# A minibinder against ribosome-binding factor A

Ribosome-binding factor A is a bacterial protein that helps the small ribosomal subunit mature. The site was an exposed strand edge, flanked by two helices and a loop.

Target sequence: MSLRNERVRKTLMKEISDIILREIKDPNLSGVVSITDVEVSSDNSSARVYFSVFGDENAKKATAKALENNVSKIRHEVGKRIRLRHTPALHFVEDNSLERGAKVTELLNKISRGEI

The starting binder had 74 residues, including a short strand and two helices: NPPPNQVVVIPAYLLDPDDPDYKENIKELADQLEFLKKQYAKAKKSGSASEEELKKMKENIEILEKLLKILEKQ

Predicted complex (target, then binder):
């Protein structure tokens, strides 16, 4: 991954996380969510936003629904915050198998259980 | 009134001690913690949140406090 692509990826992870935290009011959003990666298409028209949810299957379904219901608002806020030539369309993808997401979830589980 | 925000959102790089923006990551997590504390205080004062919702918000604050302590020790 080039240096510019890494900077765009990290900026998107940061701003999307902040938008969800501060701007999205959805009762299905609760608990802890990690944005584990963002993959931008080669033409910058779309981005896959990988996320992991701390919780059971019901929490995972509720979070996925909330993100999907708010995807247009999130994209709009991204466009206001980031000076990309084009704001990519966002596609939220649950990250159940990526090693990075599993490590974040494991740490949060240990903290929640008082093991750290 | 819409319900208070009960979510914590952590981009994975915040938890990576080898991230080149480590000091900025600590500040970002501290800013998120301060936001949640303000939301908790607002919800408690206004009575807009149930006891269950307040408990969830406090648990999220405690998680962020522990994460921030871990990152600050590195």
């Amino acid at each position: 991954m080039s240096l510019r692509n890494e900077r765009v990826r990290k900026t998107l992870m940061k701003e999307i996380s902040d938008i969800i935290l501060r701007e999205i009011k959805d009762p299905n959003l609760s608990g802890v969510v990690s944005i584990t990666d963002v993959e931008v298409s080669s033409d910058n028209s779309s981005a896959r936003v990988y996320f992991s949810v701390f919780g059971d299957e019901n929490a995972k379904k509720a979070t996925a629904k909330a993100l999907e219901n708010n995807v247009s608002k999130i994209r709009h806020e991204v466009g206001k915050r980031i000076r990309l030539r084009h704001t990519p369309a966002l596609h939220f993808v649950e990250d159940n198998s990526l090693e990075r997401g599993a490590k974040v979830t494991e740490l949060l589980n240990k903290i929640s259980r008082g093991e750290i | 009134n819409p319900p208070p925000n009960q979510v914590v959102v952590i981009p994975a790089y915040l938890l990576d001690p080898d991230d080149p923006d480590y000091k900025e990551n600590i500040k970002e997590l501290a800013d998120q913690l301060e936001f949640l504390k303000k939301q908790y205080a607002k919800a408690k004062k206004s009575g807009s949140a149930s006891e269950e919702e307040l408990k969830k918000m406090k648990e999220n604050i405690e998680i962020l406090e522990k994460l921030l302590k871990i990152l600050e020790k590195q």

All structures and binding effects were computed, and none was measured. Each variant was built on, and compared with, the template, meaning the best design so far.

## The helical flanks and central strand

With binder asparagine 60 mutated to proline, predicted binding was worse. In the second helix, Asn60 had grazed target Gly31 and Val32, whereas proline grazed only Gly31. Several distant contacts also shifted, perhaps because proline, lacking a backbone NH, disturbed the helix.

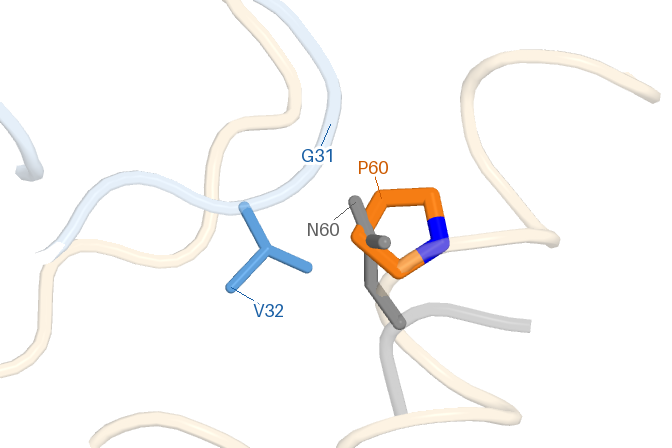
Binder asparagine 60 (gray) to proline (orange), beside target Gly31 and Val32 (blue). Only one of the repeated predictions is pictured each time, with dashes for its possible hydrogen bonds; the description keeps to bonds found in a majority of the models.

The next variant combined tyrosine 13 to phenylalanine, glutamate 28 to threonine, lysine 66 to isoleucine and leucine 67 to tyrosine, and predicted affinity fell sharply. Binder positions 13 and 28 both lost target Lys14, although Tyr67 added target Leu108. Leaving Lys14 uncovered may have been costly, but no mutation was isolated.

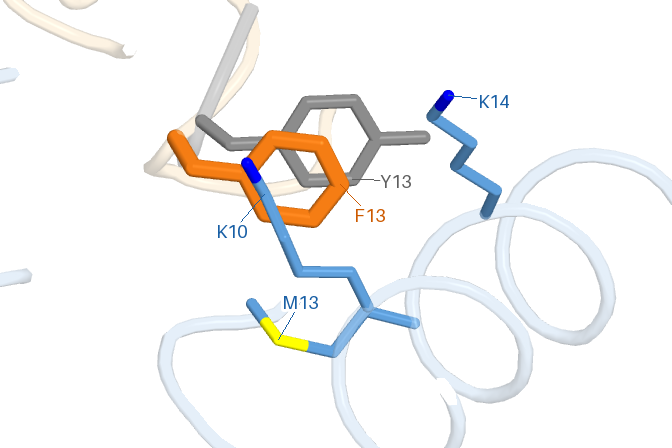
Tyrosine 13 to phenylalanine, with target Lys10, Met13 and Lys14.

Modelling suggested that isoleucine 10 to methionine hindered recognition. This strand residue kept its backbone hydrogen bonds to target Val33, Ser34 and Ile35, while binder Tyr13 lost target Lys14. The contacts explained little, though isoleucine's compact shape may have suited the strand better.

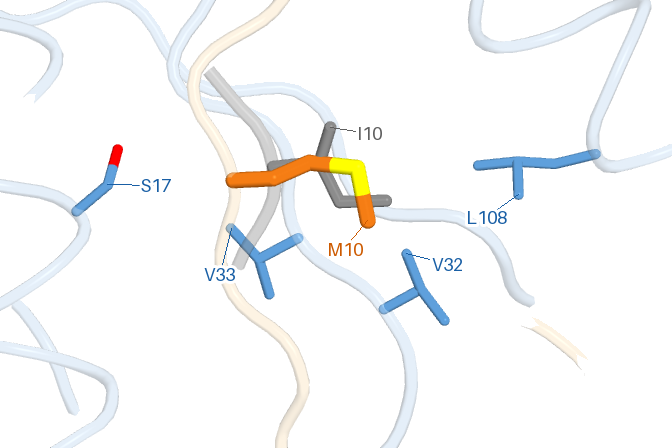
Isoleucine 10 to methionine, with target Ser17, Val32, Val33 and Leu108.

The binder was changed by valine 7 to leucine, valine 8 to phenylalanine, alanine 12 to serine and isoleucine 63 to tyrosine, and a large predicted impairment followed. Binder Leu7 left target Leu29 and Ser30, and Phe8 lost a backbone bond to target Gly31. Ser12 kept its contacts and Tyr63 gained hydrogen bonds. Together, the bulkier residues may have loosened the strand pairing.

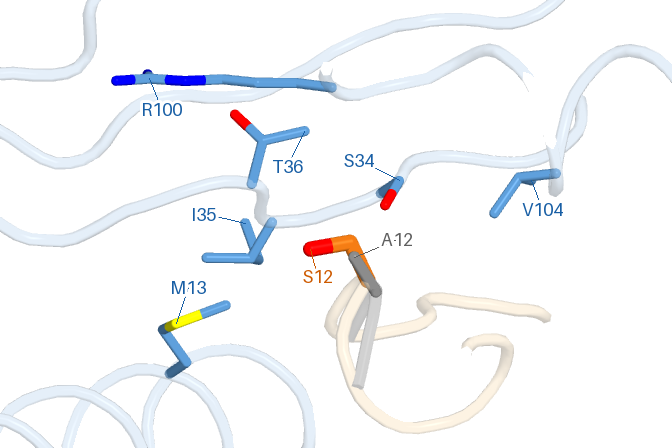
Alanine 12 to serine, with target Ser34, Ile35, Thr36 and Arg100.

Alanine 12 to proline gave an interface predicted to be far worse than the template's. Just beyond the binder's strand, Ala12 had bonded to the backbone of target Ile35. Proline still touched Ile35 but cannot donate a hydrogen bond, and binder Ile10 lost its bond to that residue too. The pairing probably frayed at this end.

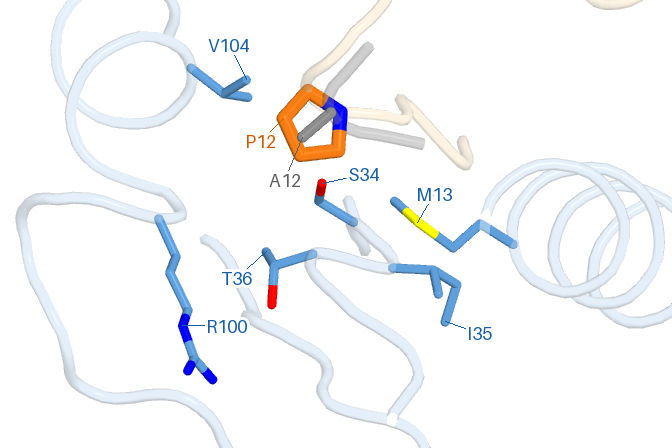
Alanine 12 to proline, with target Ser34, Ile35, Thr36 and Arg100.

## The rim of the interface

Under leucine 14 to alanine, predicted binding was better. Neither side chain at this loop position touched the target steadily, but binder Glu28 gained a salt bridge to target Lys14, and binder Asn60 and Ile70 settled against target Gly31 and Ile111, respectively. The benefit was presumably indirect. This variant became the template.

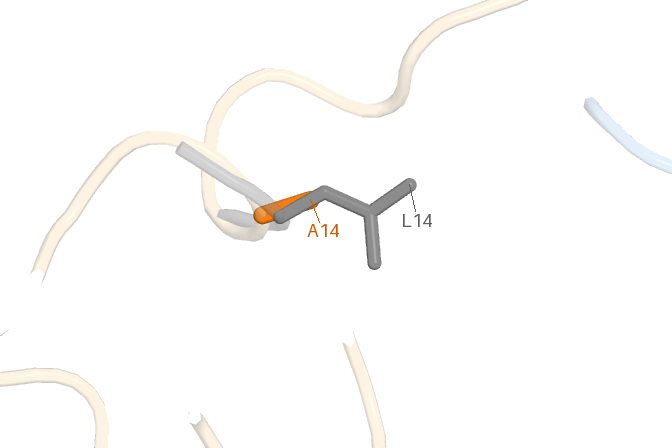
Leucine 14 to alanine, with no target residue close enough to draw.

Predicted affinity stayed about level with tyrosine 22 to phenylalanine, so the template stood. In the binder's first helix, neither ring made lasting contact with the target, which probably made the hydroxyl dispensable.

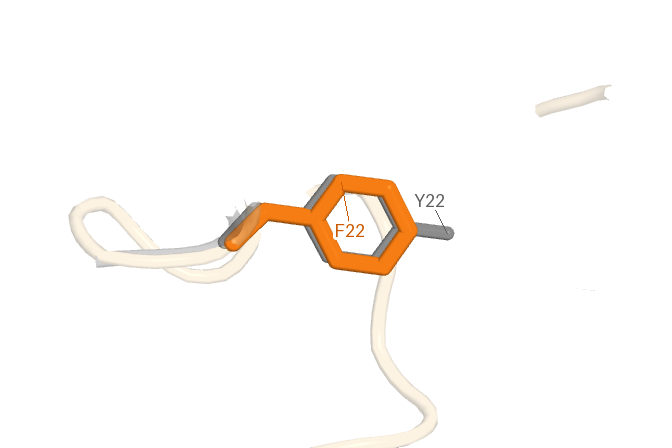
Tyrosine 22 to phenylalanine, with no target residue close enough to draw.

Modelling suggested that proline 3 to leucine hardly affected recognition, and it was not kept. Near the binder's N-terminus, proline had brushed target Lys25 and Pro27, while leucine rested against both and Asp26. Extra packing from a potentially mobile tail apparently added little.

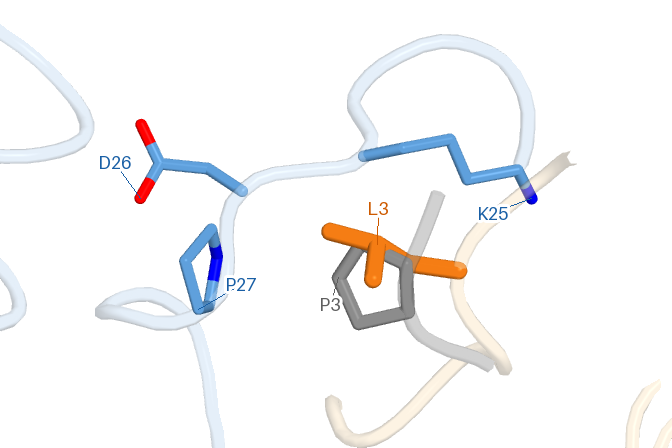
Proline 3 to leucine, with target Lys25, Asp26 and Pro27.

Changing phenylalanine 35 to tyrosine had no net predicted effect and was not retained. The ring, in the binder's first helix, still lay on target Leu21 and Arg22, and its hydroxyl bonded to target Lys25. Such a bond competes with water, which may explain the small return.

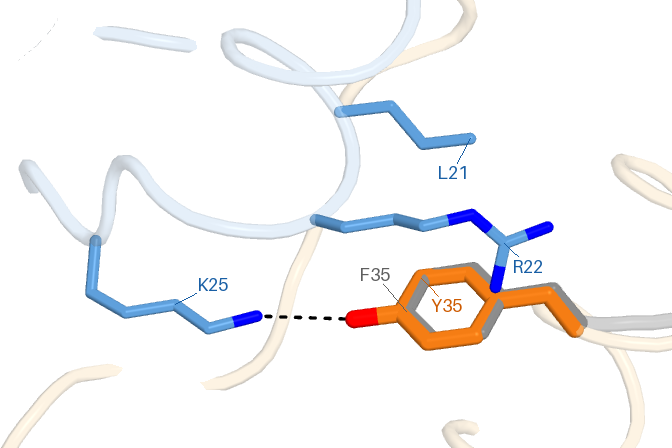
Phenylalanine 35 to tyrosine, with target Leu21, Arg22 and Lys25.

## The strand's packing face and surroundings

Glutamine 6 to lysine, valine 9 to glutamate, glutamine 32 to leucine and lysine 66 to arginine together gave an interface predicted to be far worse than the template's. Binder Val9 had nestled against target Ser17, Ile20 and Leu21. Glutamate made more contacts, including hydrogen bonds, but binder Ile10 lost its backbone bond to target Ile35. Burying a charge in this oily patch was a plausible cause, though untested alone.

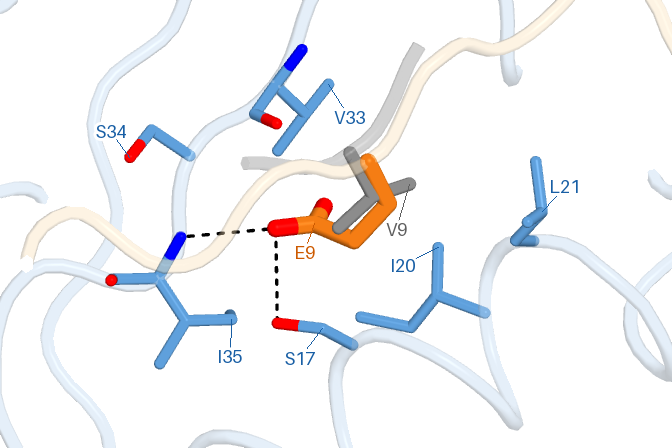
Valine 9 to glutamate, with target Ser17, Ile20, Leu21 and Ile35.

Under leucine 15 to lysine, predicted binding was much worse. The binder's loop leucine had packed against target Val104, and lysine replaced this with a backbone bond to target Lys103. It probably lost a hydrophobic anchor while bringing positive charge near target Arg9 and Arg100.

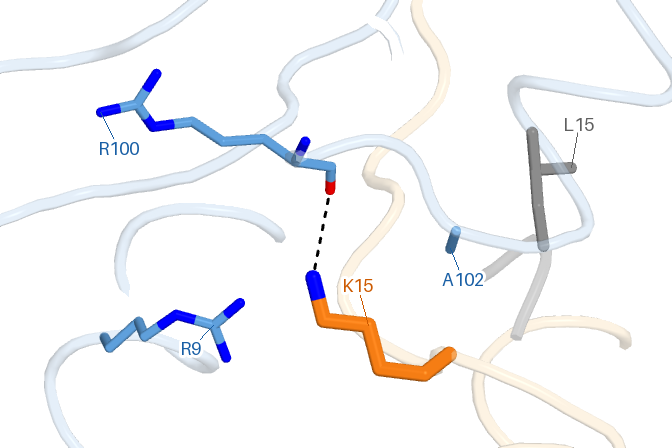
Leucine 15 to lysine, with the old binder laid onto the new pose, beside target Arg9, Arg100 and Ala102.

Predicted affinity barely moved with glutamine 39 to leucine, leaving the template in place. Glutamine, in the binder's first helix, had only skimmed target Lys25, and leucine made no stable contact, so little seemed to be at stake.

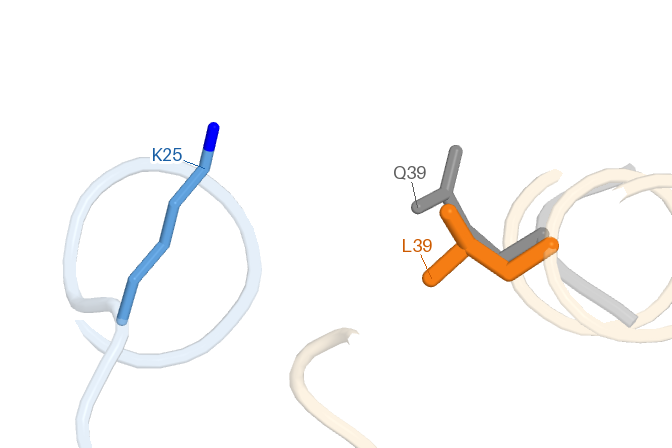
Glutamine 39 to leucine, with target Lys25.

Modelling suggested that tyrosine 13 to asparagine hindered recognition. The binder's ring had spanned target Lys10, Met13 and Lys14, but asparagine reached only Met13. Lysine stems are hydrocarbon, and a broad ring probably covered them better than a short amide could.

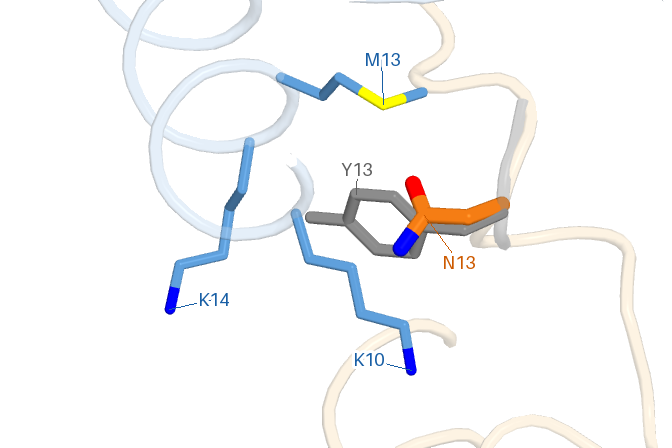
Tyrosine 13 to asparagine, with target Lys10, Met13 and Lys14.

## The strand edge and N-terminal loop

The binder was changed by isoleucine 10 to threonine, glutamate 28 to aspartate, asparagine 60 to leucine and lysine 66 to arginine, and predicted binding was impaired. Binder Thr10 kept its backbone bonds and Asp28 kept the salt bridge, but binder Val8 lost target Val32 and Tyr13 lost target Lys14. Weaker hydrophobic packing may have been responsible, though no single mutation could be blamed.

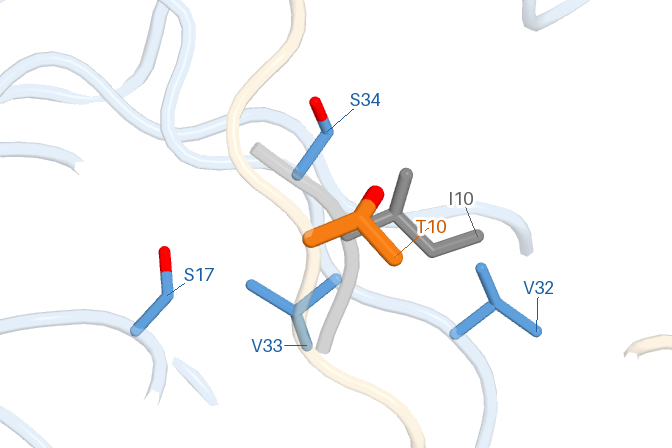
Isoleucine 10 to threonine, with target Ser17, Val32, Val33 and Ser34.

Valine 8 to tryptophan gave an interface predicted to be worse than the template's. Tryptophan preserved the backbone bonds to target Gly31 and Val33 and the packing against Val32, but binder Ile63 lost its own contact with Val32. The large ring may have crowded it out.

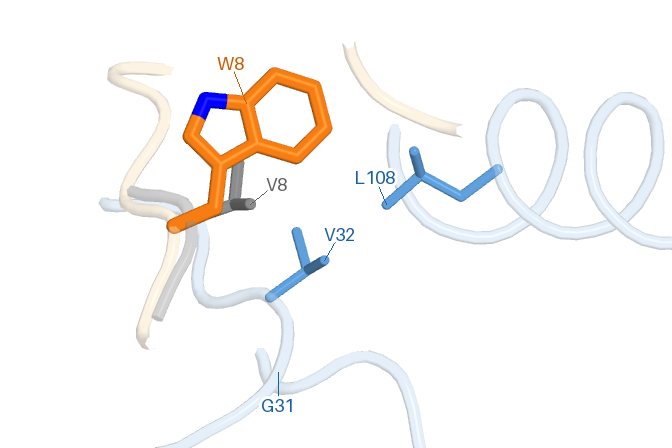
Valine 8 to tryptophan, with target Gly31, Val32 and Leu108.

Under proline 2 to tryptophan, glutamine 6 to glutamate, valine 8 to leucine and lysine 66 to leucine, predicted binding was worse. All four positions kept their contacts, and binder Trp2 added a hydrogen bond to the backbone of target Lys25, while binder Asn60 lost target Gly31. These small shifts did not explain the outcome.

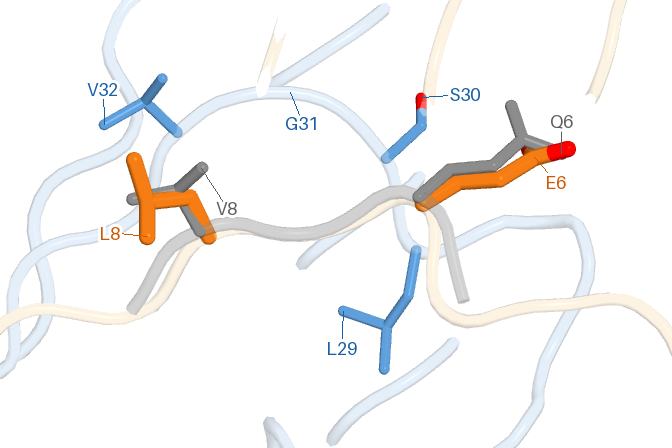
Valine 8 to leucine and glutamine 6 to glutamate, with target Leu29, Ser30, Gly31 and Val32.

With asparagine 5 to tyrosine, glutamate 28 to aspartate, leucine 36 to asparagine and leucine 68 to isoleucine, predicted affinity rose. Binder Tyr5 gave up a hydrogen bond to the backbone of target Leu21 and spread across target Lys25, Asp26 and Pro27. Binder Asp28 held the salt bridge to target Lys14, while positions 36 and 68 remained peripheral. The new ring may have helped, but it was not tested alone. All four mutations were kept.

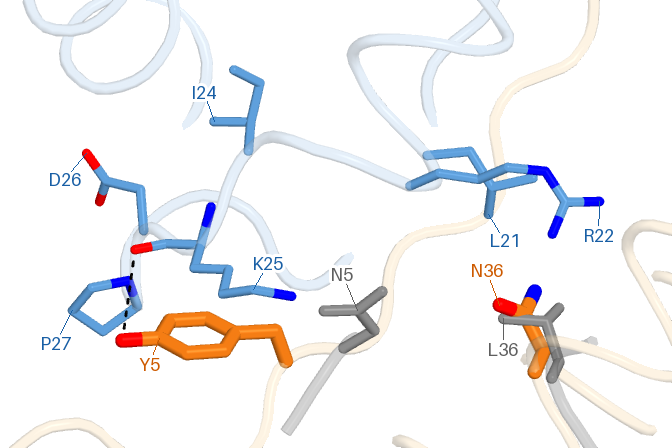
Asparagine 5 to tyrosine and leucine 36 to asparagine, with target Leu21, Lys25, Asp26 and Pro27.

## The whole interface

The best design carried those four mutations plus leucine 14 to alanine. It had a confidently modelled interface and was predicted to bind far better than the starting binder.

Final sequence: NPPPYQVVVIPAYALDPDDPDYKENIKDLADQLEFNKKQYAKAKKSGSASEEELKKMKENIEILEKLIKILEKQ

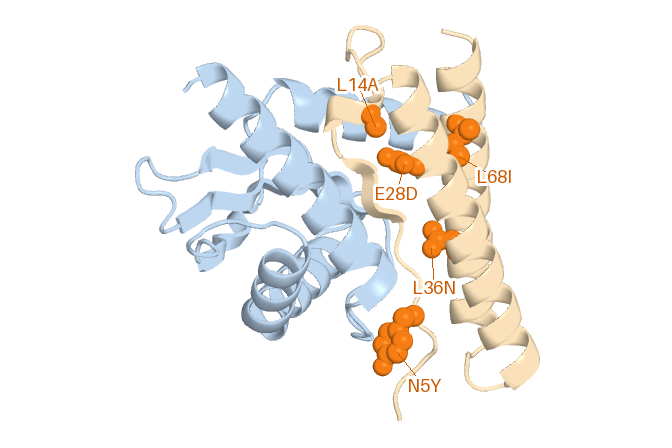
The final complex, with the target pale blue, the binder pale orange and the side chains differing from the start as orange spheres.

The predictions favored intact backbone pairing of binder Val8, Ile10 and Ala12 with the target's edge from Gly31 to Ile35. Around it, they favored compact hydrophobic residues at binder positions 7 to 10, tyrosine at 13 over target Lys10, Met13 and Lys14, leucine at 15 against target Val104, and a small residue at 14.

The best model also paired binder Asp19 and Asp21 with target Lys10, and binder Asp28 with target Lys14. Binder rings at 5 and 35 covered the target's Lys25 loop and Leu21, respectively, while binder Ile63, Leu67 and Ile70 gathered around target Ile111.

The predictions disfavored proline at binder positions 12 and 60, bulk at 8, methionine at 10, a short polar residue at 13, lysine at 15 and, less certainly, charge at 9. They gave little reward for extra rim contacts at 3 and 35, and new hydrogen bonds did not rescue variants that disrupted the strand pairing.